# Substitutions in a nanobody against a Paracoccus DUF4102 domain-containing protein

The target is a DUF4102 domain-containing protein from Paracoccus: MRNRERLTEKLVRAAERRVKAWQIFDTEVLGLSICIYPSGGRSFMFDYRAAGRQRRLTIGRWPEWNVTAARERAKALRRVIDSGLDPLSEREEIREAPRFPDLVDR

The starting nanobody, numbered sequentially along its chain, is: QVQLVESGGGLVQPGGSLRLSCVASGFTDDNYALNWFRQAPGKEREFVAGVLSLIGFPYYADSVKGRFTVSRDDAKNTVYLQMNSLKPEDTGVYYCKRTEAKTRRTLWGQGTQVTVSS

Modelled complex:
């Protein structure tokens, strides 16, 4: 069961670290969460599905990124990913030598 | 008609810096992913760094985080890879790859050699 709450600066600042990393998912922007690490560090994450796979990106560390900025970034990421450009697919693509036939669009 | 051209490779000593350029021409879709890959002899091509053009979202392989930076000059249709603190392990042919959202087109450049050696 996932922790879900409307993210605010107060909530993110006050969330207590635990023995293991844990997350609070935002109720306003689906897929957005703050991950609280045992070290006390906190990072905004964005979960999404693309090409039938569940994927996760790090948006940035709190407080360099605040809740408002993280929400804006997550919404922008969703639009670009929905347009067909998944950054994790690009990272996982081709690790072989270039092949002439495979470099041409099918 | 459509073209990607890498440049800026060369021979540098460990700890040195290079800036690679990927110049695009003939493309019409401003919503693209531009990715840098590299390949050393006898090894598989590996992802290095990339950017989602529309929102300026950069992403990096763990091996280059903190050392490499992707940037863009939209007026010149150019994506840069700034490579600092270079190591012998960074040696290889560096390729840029552009994937456009609307056209679904994917193209590769011909590559530029980077050699990090004493």
């Amino acid at each position: 069961m996932r922790n879900r709450e409307r993210l605010t600066e107060k909530l993110v600042r006050a969330a207590e670290r635990r023995v293991k990393a844990w997350q609070i998912f935002d109720t306003e922007v689906l897929g957005l969460s703050i991950c609280i690490y045992p070290s006390g560090g906190r990072s905004f994450m964005f979960d999404y599905r693309a090409a039938g796979r569940q994927r996760r990106l790090t948006i940035g560390r709190w407080p360099e990124w605040n809740v408002t900025a993280a929400r804006e970034r997550a919404k922008a990421l969703r639009r670009v990913i929905d347009s067909g450009l998944d950054p994790l697919s690009e990272r996982e693509e081709i690790r072989e030598a270039p092949r002439f036939p495979d470099l041409v669009d099918r | 008609q459509v073209q990607l051209v890498e440049s800026g490779g060369g021979l540098v000593q460990p700890g040195g810096s290079l800036r690679l350029s990927c110049v695009a021409s003939g493309f019409t879709d401003d919503n693209y992913a531009l990715n840098w890959f590299r390949q050393a002899p006898g090894k598989e091509r590996e992802f290095v760094a990339g950017v989602l053009s529309l929102i300026g979202f950069p992403y990096y392989a763990d091996s280059v985080k903190g050392r490499f930076t992707v940037s863009r000059d939209d007026a010149k249709n150019t994506v840069y890879l700034q490579m600092n603190s270079l190591k012998p392990e960074d040696t290889g042919v560096y390729y840029c790859k552009r994937t456009e959202a609307k056209t679904r087109r994917t193209l590769w450049g011909q590559g530029t050699q980077v050699t990090v050696s004493s």

Every structure and binding effect here is a computed prediction, not an experimental finding.

## L52M + Y59M

Is L52M + Y59M likely to make the binder stickier? No, binding is likely about unchanged, so the starting design remains the incumbent, the best so far.

In CDR2, L52 packs against target V80 and P87, and Y59 against P87 and R91. In a shifted pose, M52 trades V80 for L85, while M59 only grazes the surface. Binder L54 gains target R79, but binder I55 loses its backbone hydrogen bond to R73. The gains and losses may cancel.

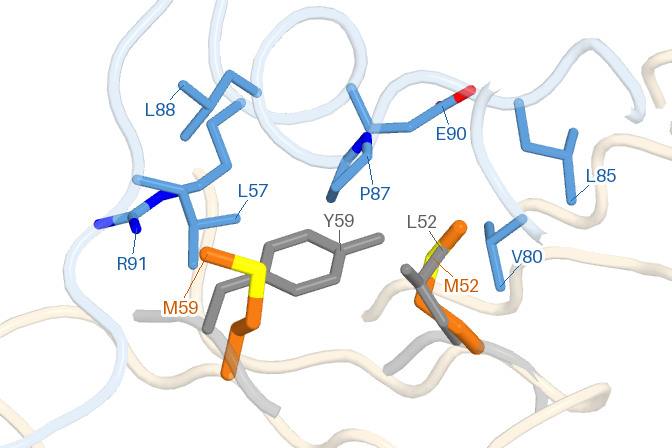
L52M + Y59M near target V80, L85, P87 and R91, with old side chains gray, new ones orange and target residues blue. In every panel, a dashed line is a polar contact in that particular model; the description keeps to bonds found in a majority of the models.

## N31L + Y32M

Does N31L + Y32M bind less or more avidly than the incumbent? Far less avidly, by prediction.

In CDR1, N31 hydrogen-bonds to target S83, and Y32 brushes L85. Leucine's side chain cannot make that bond, which may matter, but the variant has no reliable pose to inspect.

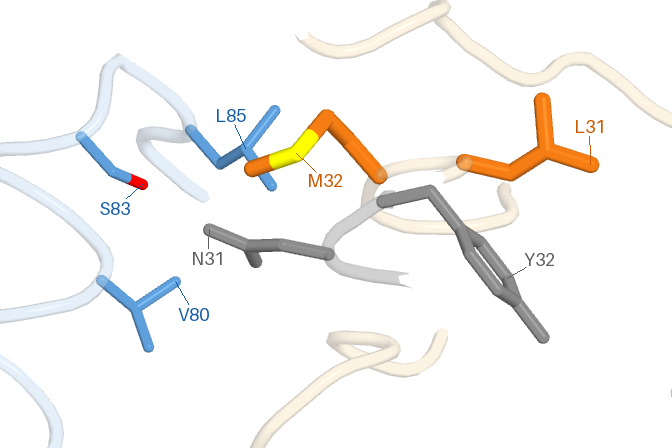
N31L + Y32M laid onto the incumbent's pose, near target V80, S83 and L85.

## F57Q + Y59F

What's F57Q + Y59F likely to do to binding? Likely diminish it.

Binder F57, in CDR2, lies against target L57, R73 and L77. Glutamine gives up that aromatic surface, while Y59F removes a hydroxyl near target P87 and R91. The new placement is uncertain, and neither substitution can be blamed alone.

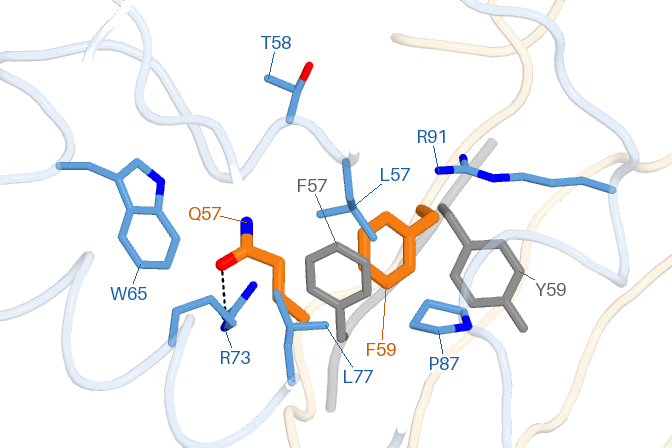
F57Q + Y59F near target L57, R73, L77, P87 and R91.

## A33L + L54S

Is A33L + L54S a weaker or stronger partner for the target? Weaker, the prediction suggests.

A33 in CDR1 sits against target E90, and L54 in CDR2 against V80. No dependable pose emerges, but leucine could crowd the glutamate, and serine offers the valine little nonpolar surface.

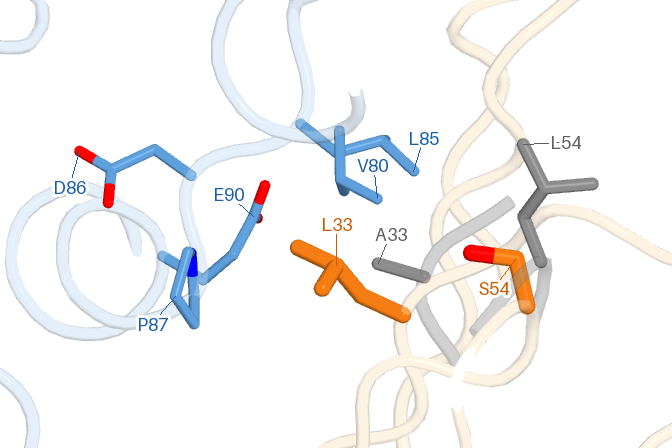
A33L + L54S near target V80, L85 and E90.

## L52Y + F57L

Is L52Y + F57L likely to make the binder stickier? No, likely about the same, and the incumbent stays.

Y52 keeps leucine's contacts with target V80 and P87, suggesting room for a ring. The smaller leucine at binder position 57 retains only target R73. As the pose shifts, binder L54 gains R79, I55 loses L77 and its bond to R73, and N35 loses its hydrogen bond to E90. These losses carry no clear predicted cost.

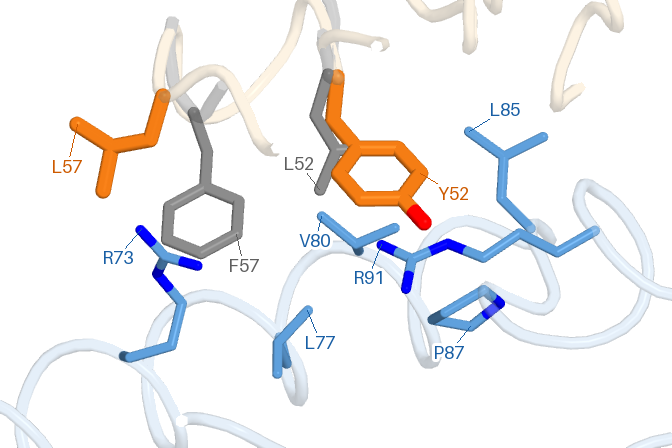
L52Y + F57L near target R73, L77, V80 and P87, with the old binder laid onto the new pose.

## F57Q + T99R

Does F57Q + T99R bind less or more avidly? More avidly, by prediction, and it becomes the incumbent.

T99 in CDR3 packs against target L85. Arginine keeps that contact and reaches E90 to form a salt bridge, while Q57 exchanges aromatic packing for a hydrogen bond to target R73. The pose shifts: binder I55 now packs on R73 instead of bonding to it, N35 loses its bond to E90, and Y59 leaves P87. The salt bridge is an appealing explanation, though both substitutions arrive together.

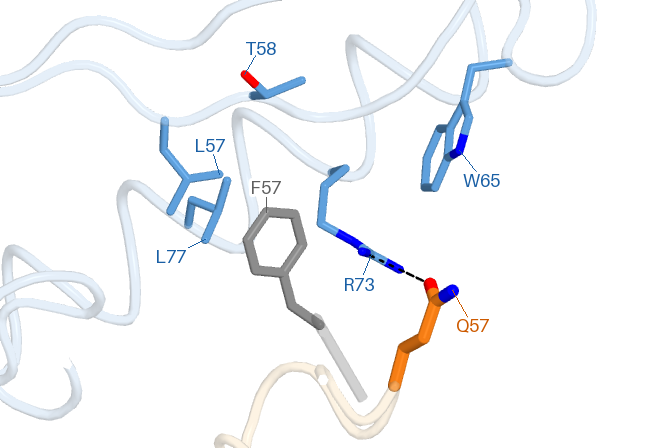
F57Q near target L57, R73 and L77.

## K97Y + R99N

What's K97Y + R99N likely to do to binding? Likely diminish it sharply.

K97 in CDR3 forms salt bridges with target E90 and E93, and R99 also pairs with E90. Both replacements are neutral, plausibly leaving this acidic patch without partners. The variant cannot be placed with confidence.

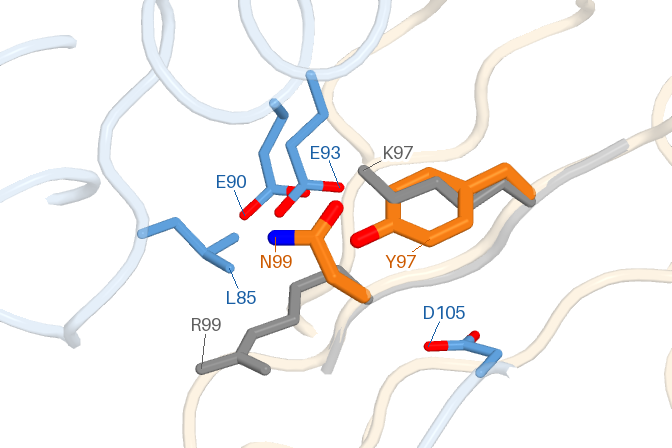
K97Y + R99N laid onto the incumbent's pose, near target L85, E90 and E93.

## K97Y + T106R

Is K97Y + T106R a weaker or stronger partner? Much weaker, the prediction indicates.

R99 stays, and arginine replaces a CDR3 threonine with no steady target contact. Net charge is preserved, yet the pose is unresolved. The location of K97's charge, beside target E90 and E93, probably matters.

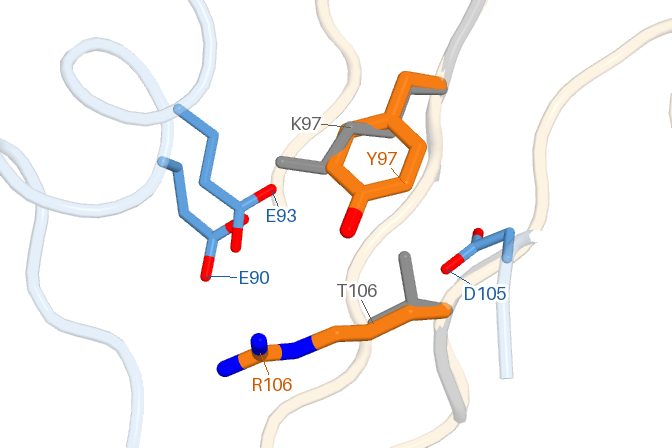
K97Y + T106R laid onto the incumbent's pose, near target E90, E93 and D105.

## L54P + L107F

Is L54P + L107F likely to make the binder stickier? No, likely far less sticky.

Binder L54 rests on target R79 and V80, while L107 in CDR3 makes no lasting contact. Proline shortens the reach and could distort CDR2, though no trustworthy pose confirms this.

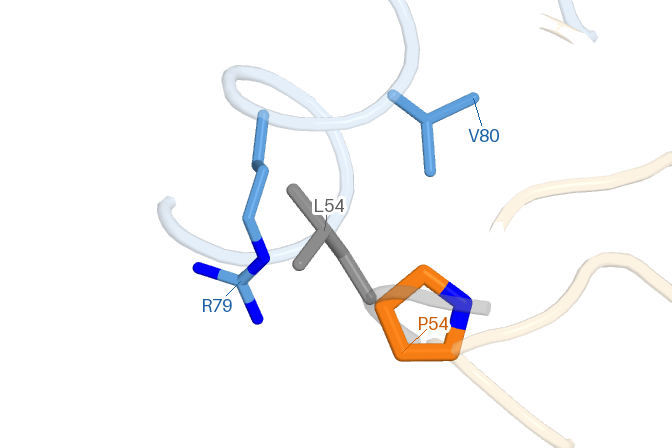
L54P near target R79 and V80.

## Y59D + L107H

Does Y59D + L107H bind less or more avidly? Less avidly, as modelled.

D59 retains tyrosine's packing on target R91 and adds a salt bridge, while H107, like leucine, has no steady contact. The contacts don't explain the decline: a new charge pair need not improve a design.

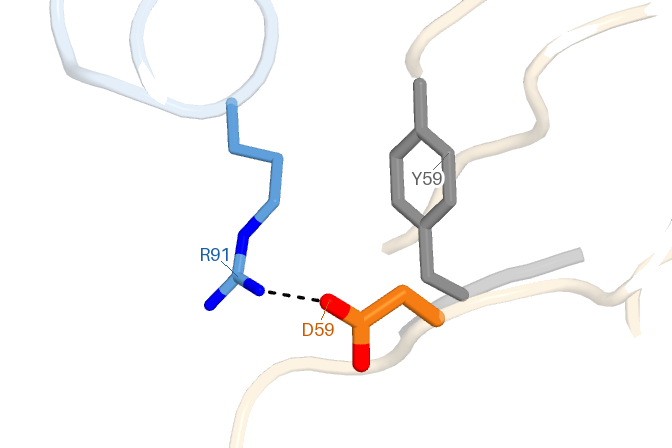
Y59D beside target R91.

## Y59L + R105K

What's Y59L + R105K likely to do to binding? Likely diminish it greatly.

Leucine replaces the ring lying against target R91, and R105K conserves a CDR3 charge with no steady partner. The pose is uncertain. Methionine was tolerated at position 59 earlier, so losing the ring is an incomplete explanation.

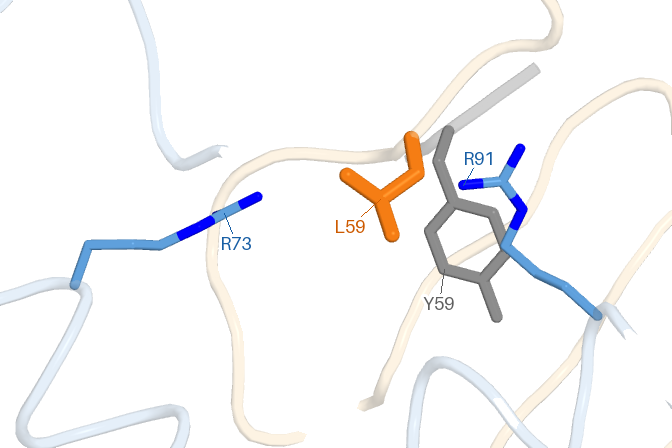
Y59L near target R73 and R91.

## Y32D + Y59F

Is Y32D + Y59F a weaker or stronger partner? Far weaker, by prediction.

Y32D puts a charge where the binder skims hydrophobic target L85, and Y59F removes the hydroxyl near R91. Both variants containing Y59F fall behind without a clear pose, but neither isolates it.

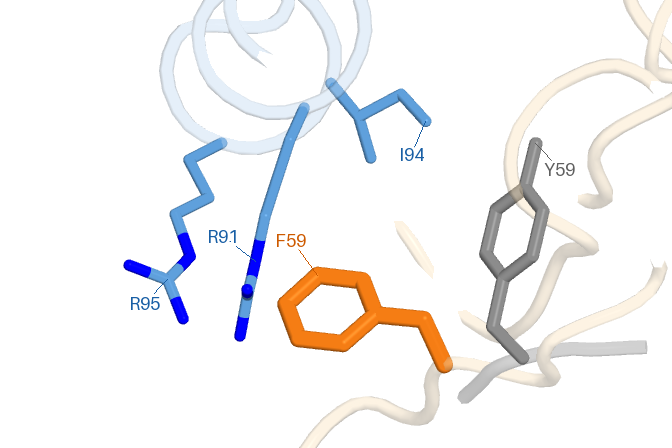
Y59F near target R91, I94 and R95.

## D29F + R99T

Is D29F + R99T likely to make the binder stickier? No, likely much less sticky.

D29 in CDR1 has no regular target contact. Threonine at 99 cannot make arginine's salt bridge to target E90, which fits a role for that charge, although D29F may contribute and no convincing pose forms.

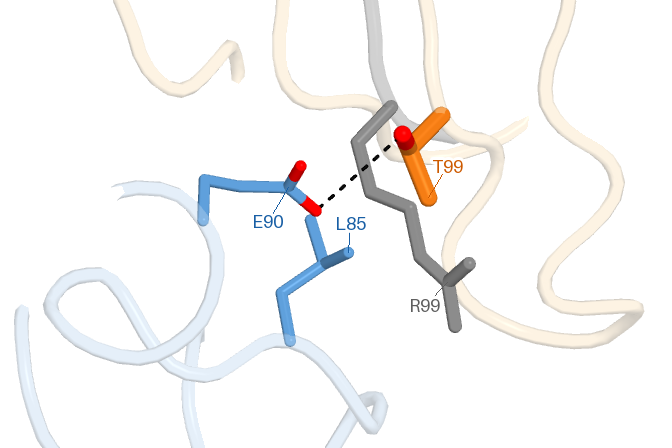
R99T near target L85 and E90.

## L52R + L107V

Does L52R + L107V bind less or more avidly? Far less avidly, the model predicts.

Binder L52 packs against target P87, whereas L107 has no stable contact. With methionine and tyrosine tolerated at 52, arginine's charge may be the problem on this nonpolar surface. The placement is too doubtful to check.

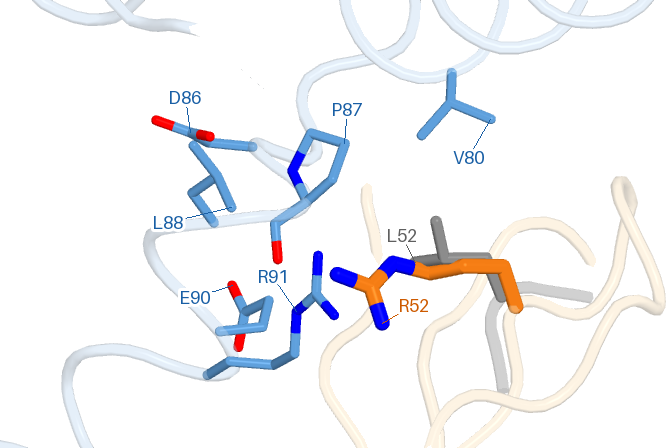
L52R laid onto the incumbent's pose, near target V80, P87 and E90.

## Q57F + P58T

What's Q57F + P58T likely to do to binding? Likely enhance it, and this variant becomes the incumbent.

The restored F57 trades glutamine's hydrogen bond to target R73 for packing on target L57 and L77, a natural setting for a ring. Binder I55 swaps packing on R73 for its original backbone bond, Y59 moves from R91 to P87, and A33 loses E90. Neither proline nor threonine at binder position 58 steadily touches the target, so any effect there is probably indirect, perhaps through loop flexibility.

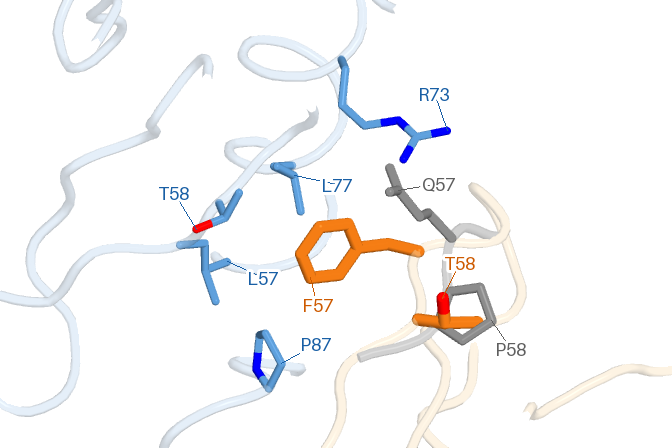
Q57F + P58T near target L57, R73 and L77, with the old binder laid onto the new pose.

## L54W + E100P

Is L54W + E100P a weaker or stronger partner? Much weaker, as computed.

Despite its size, W54 loses leucine's contact with target V80. P100 in CDR3 grazes L85, as glutamate did. Binder A33 and N35 gain packing on E90, and F37 on E93, but N31 and A101 both let go of S83. Losing the hold on V80 and S83 may outweigh those gains.

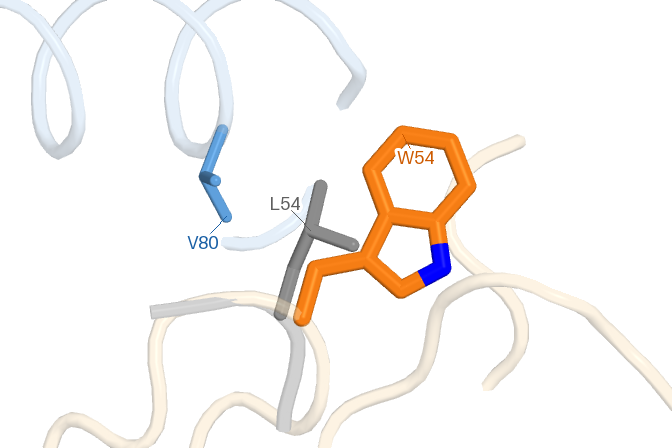
L54W near target V80.

## N31S + I55W

Is N31S + I55W likely to make the binder stickier? No, likely far less sticky.

Binder I55 nestles against target A76, L77 and V80, its backbone bonded to R73. Tryptophan may not fit there, and serine may fall short of N31's partner, target S83. Without a credible pose, both ideas remain tentative.

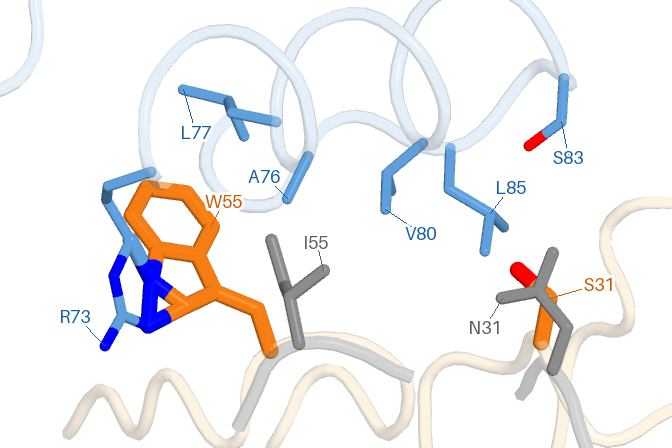
N31S + I55W near target R73, A76, L77, V80 and S83.

## L54K + R99V

Does L54K + R99V bind less or more avidly? Far less avidly, by prediction.

K54 still touches target V80, and V99 still touches L85, but arginine's packing and salt bridge with E90 disappear. In the shifted pose, binder K97 loses its hydrogen bond to E90's backbone, and framework F37 leaves I94. The weakened hold on E90 is a plausible cause, though lysine beside V80 could also cost something.

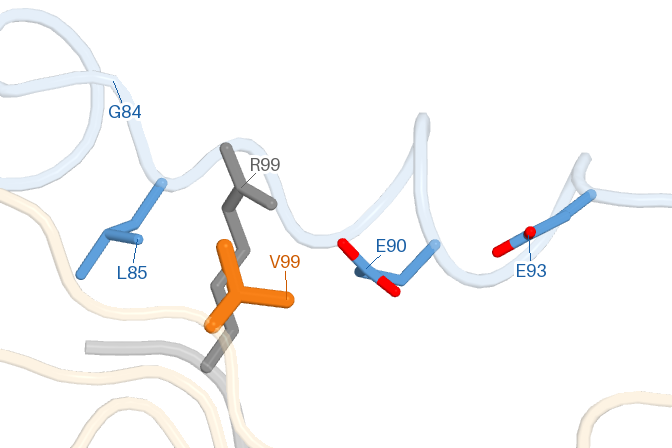
L54K + R99V is shown at R99V, near target L85, E90 and E93.

## What this target wants

The best design carries P58T + T99R, with F57 restored. It is predicted to bind far better than the start, with moderate confidence in its interface.

Its sequence is: QVQLVESGGGLVQPGGSLRLSCVASGFTDDNYALNWFRQAPGKEREFVAGVLSLIGFTYYADSVKGRFTVSRDDAKNTVYLQMNSLKPEDTGVYYCKRREAKTRRTLWGQGTQVTVSS

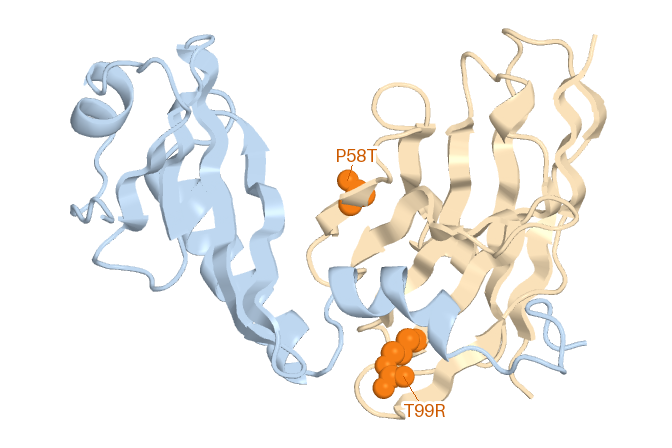
The final complex, with the target pale blue, the binder pale orange and side chains differing from the start as orange spheres.

The predictions favor long, positive side chains at binder positions 97 and 99, facing the target's helical E90 and E93, with R99 also covering L85. Every variant that neutralizes either position fares far worse.

They also favor a hydrophobic CDR2: an uncharged residue at 52 against target V80 and P87, leucine at 54 on V80, isoleucine at 55 against A76, L77 and V80, and phenylalanine at 57 over target L57 and L77. T58 accompanies these without steady contact, and no replacement improves on Y59.

Around this core, binder N31 hydrogen-bonds to target S83, and A101 packs on S83 and L85. Framework F37, R45 and F47 cover target R91 and I94, while E44 pairs with R95.

The predictions discourage charge at 52, tryptophan at 55, and replacing N31 or L54. Because every substitution comes paired with another, these preferences are inferences about each position.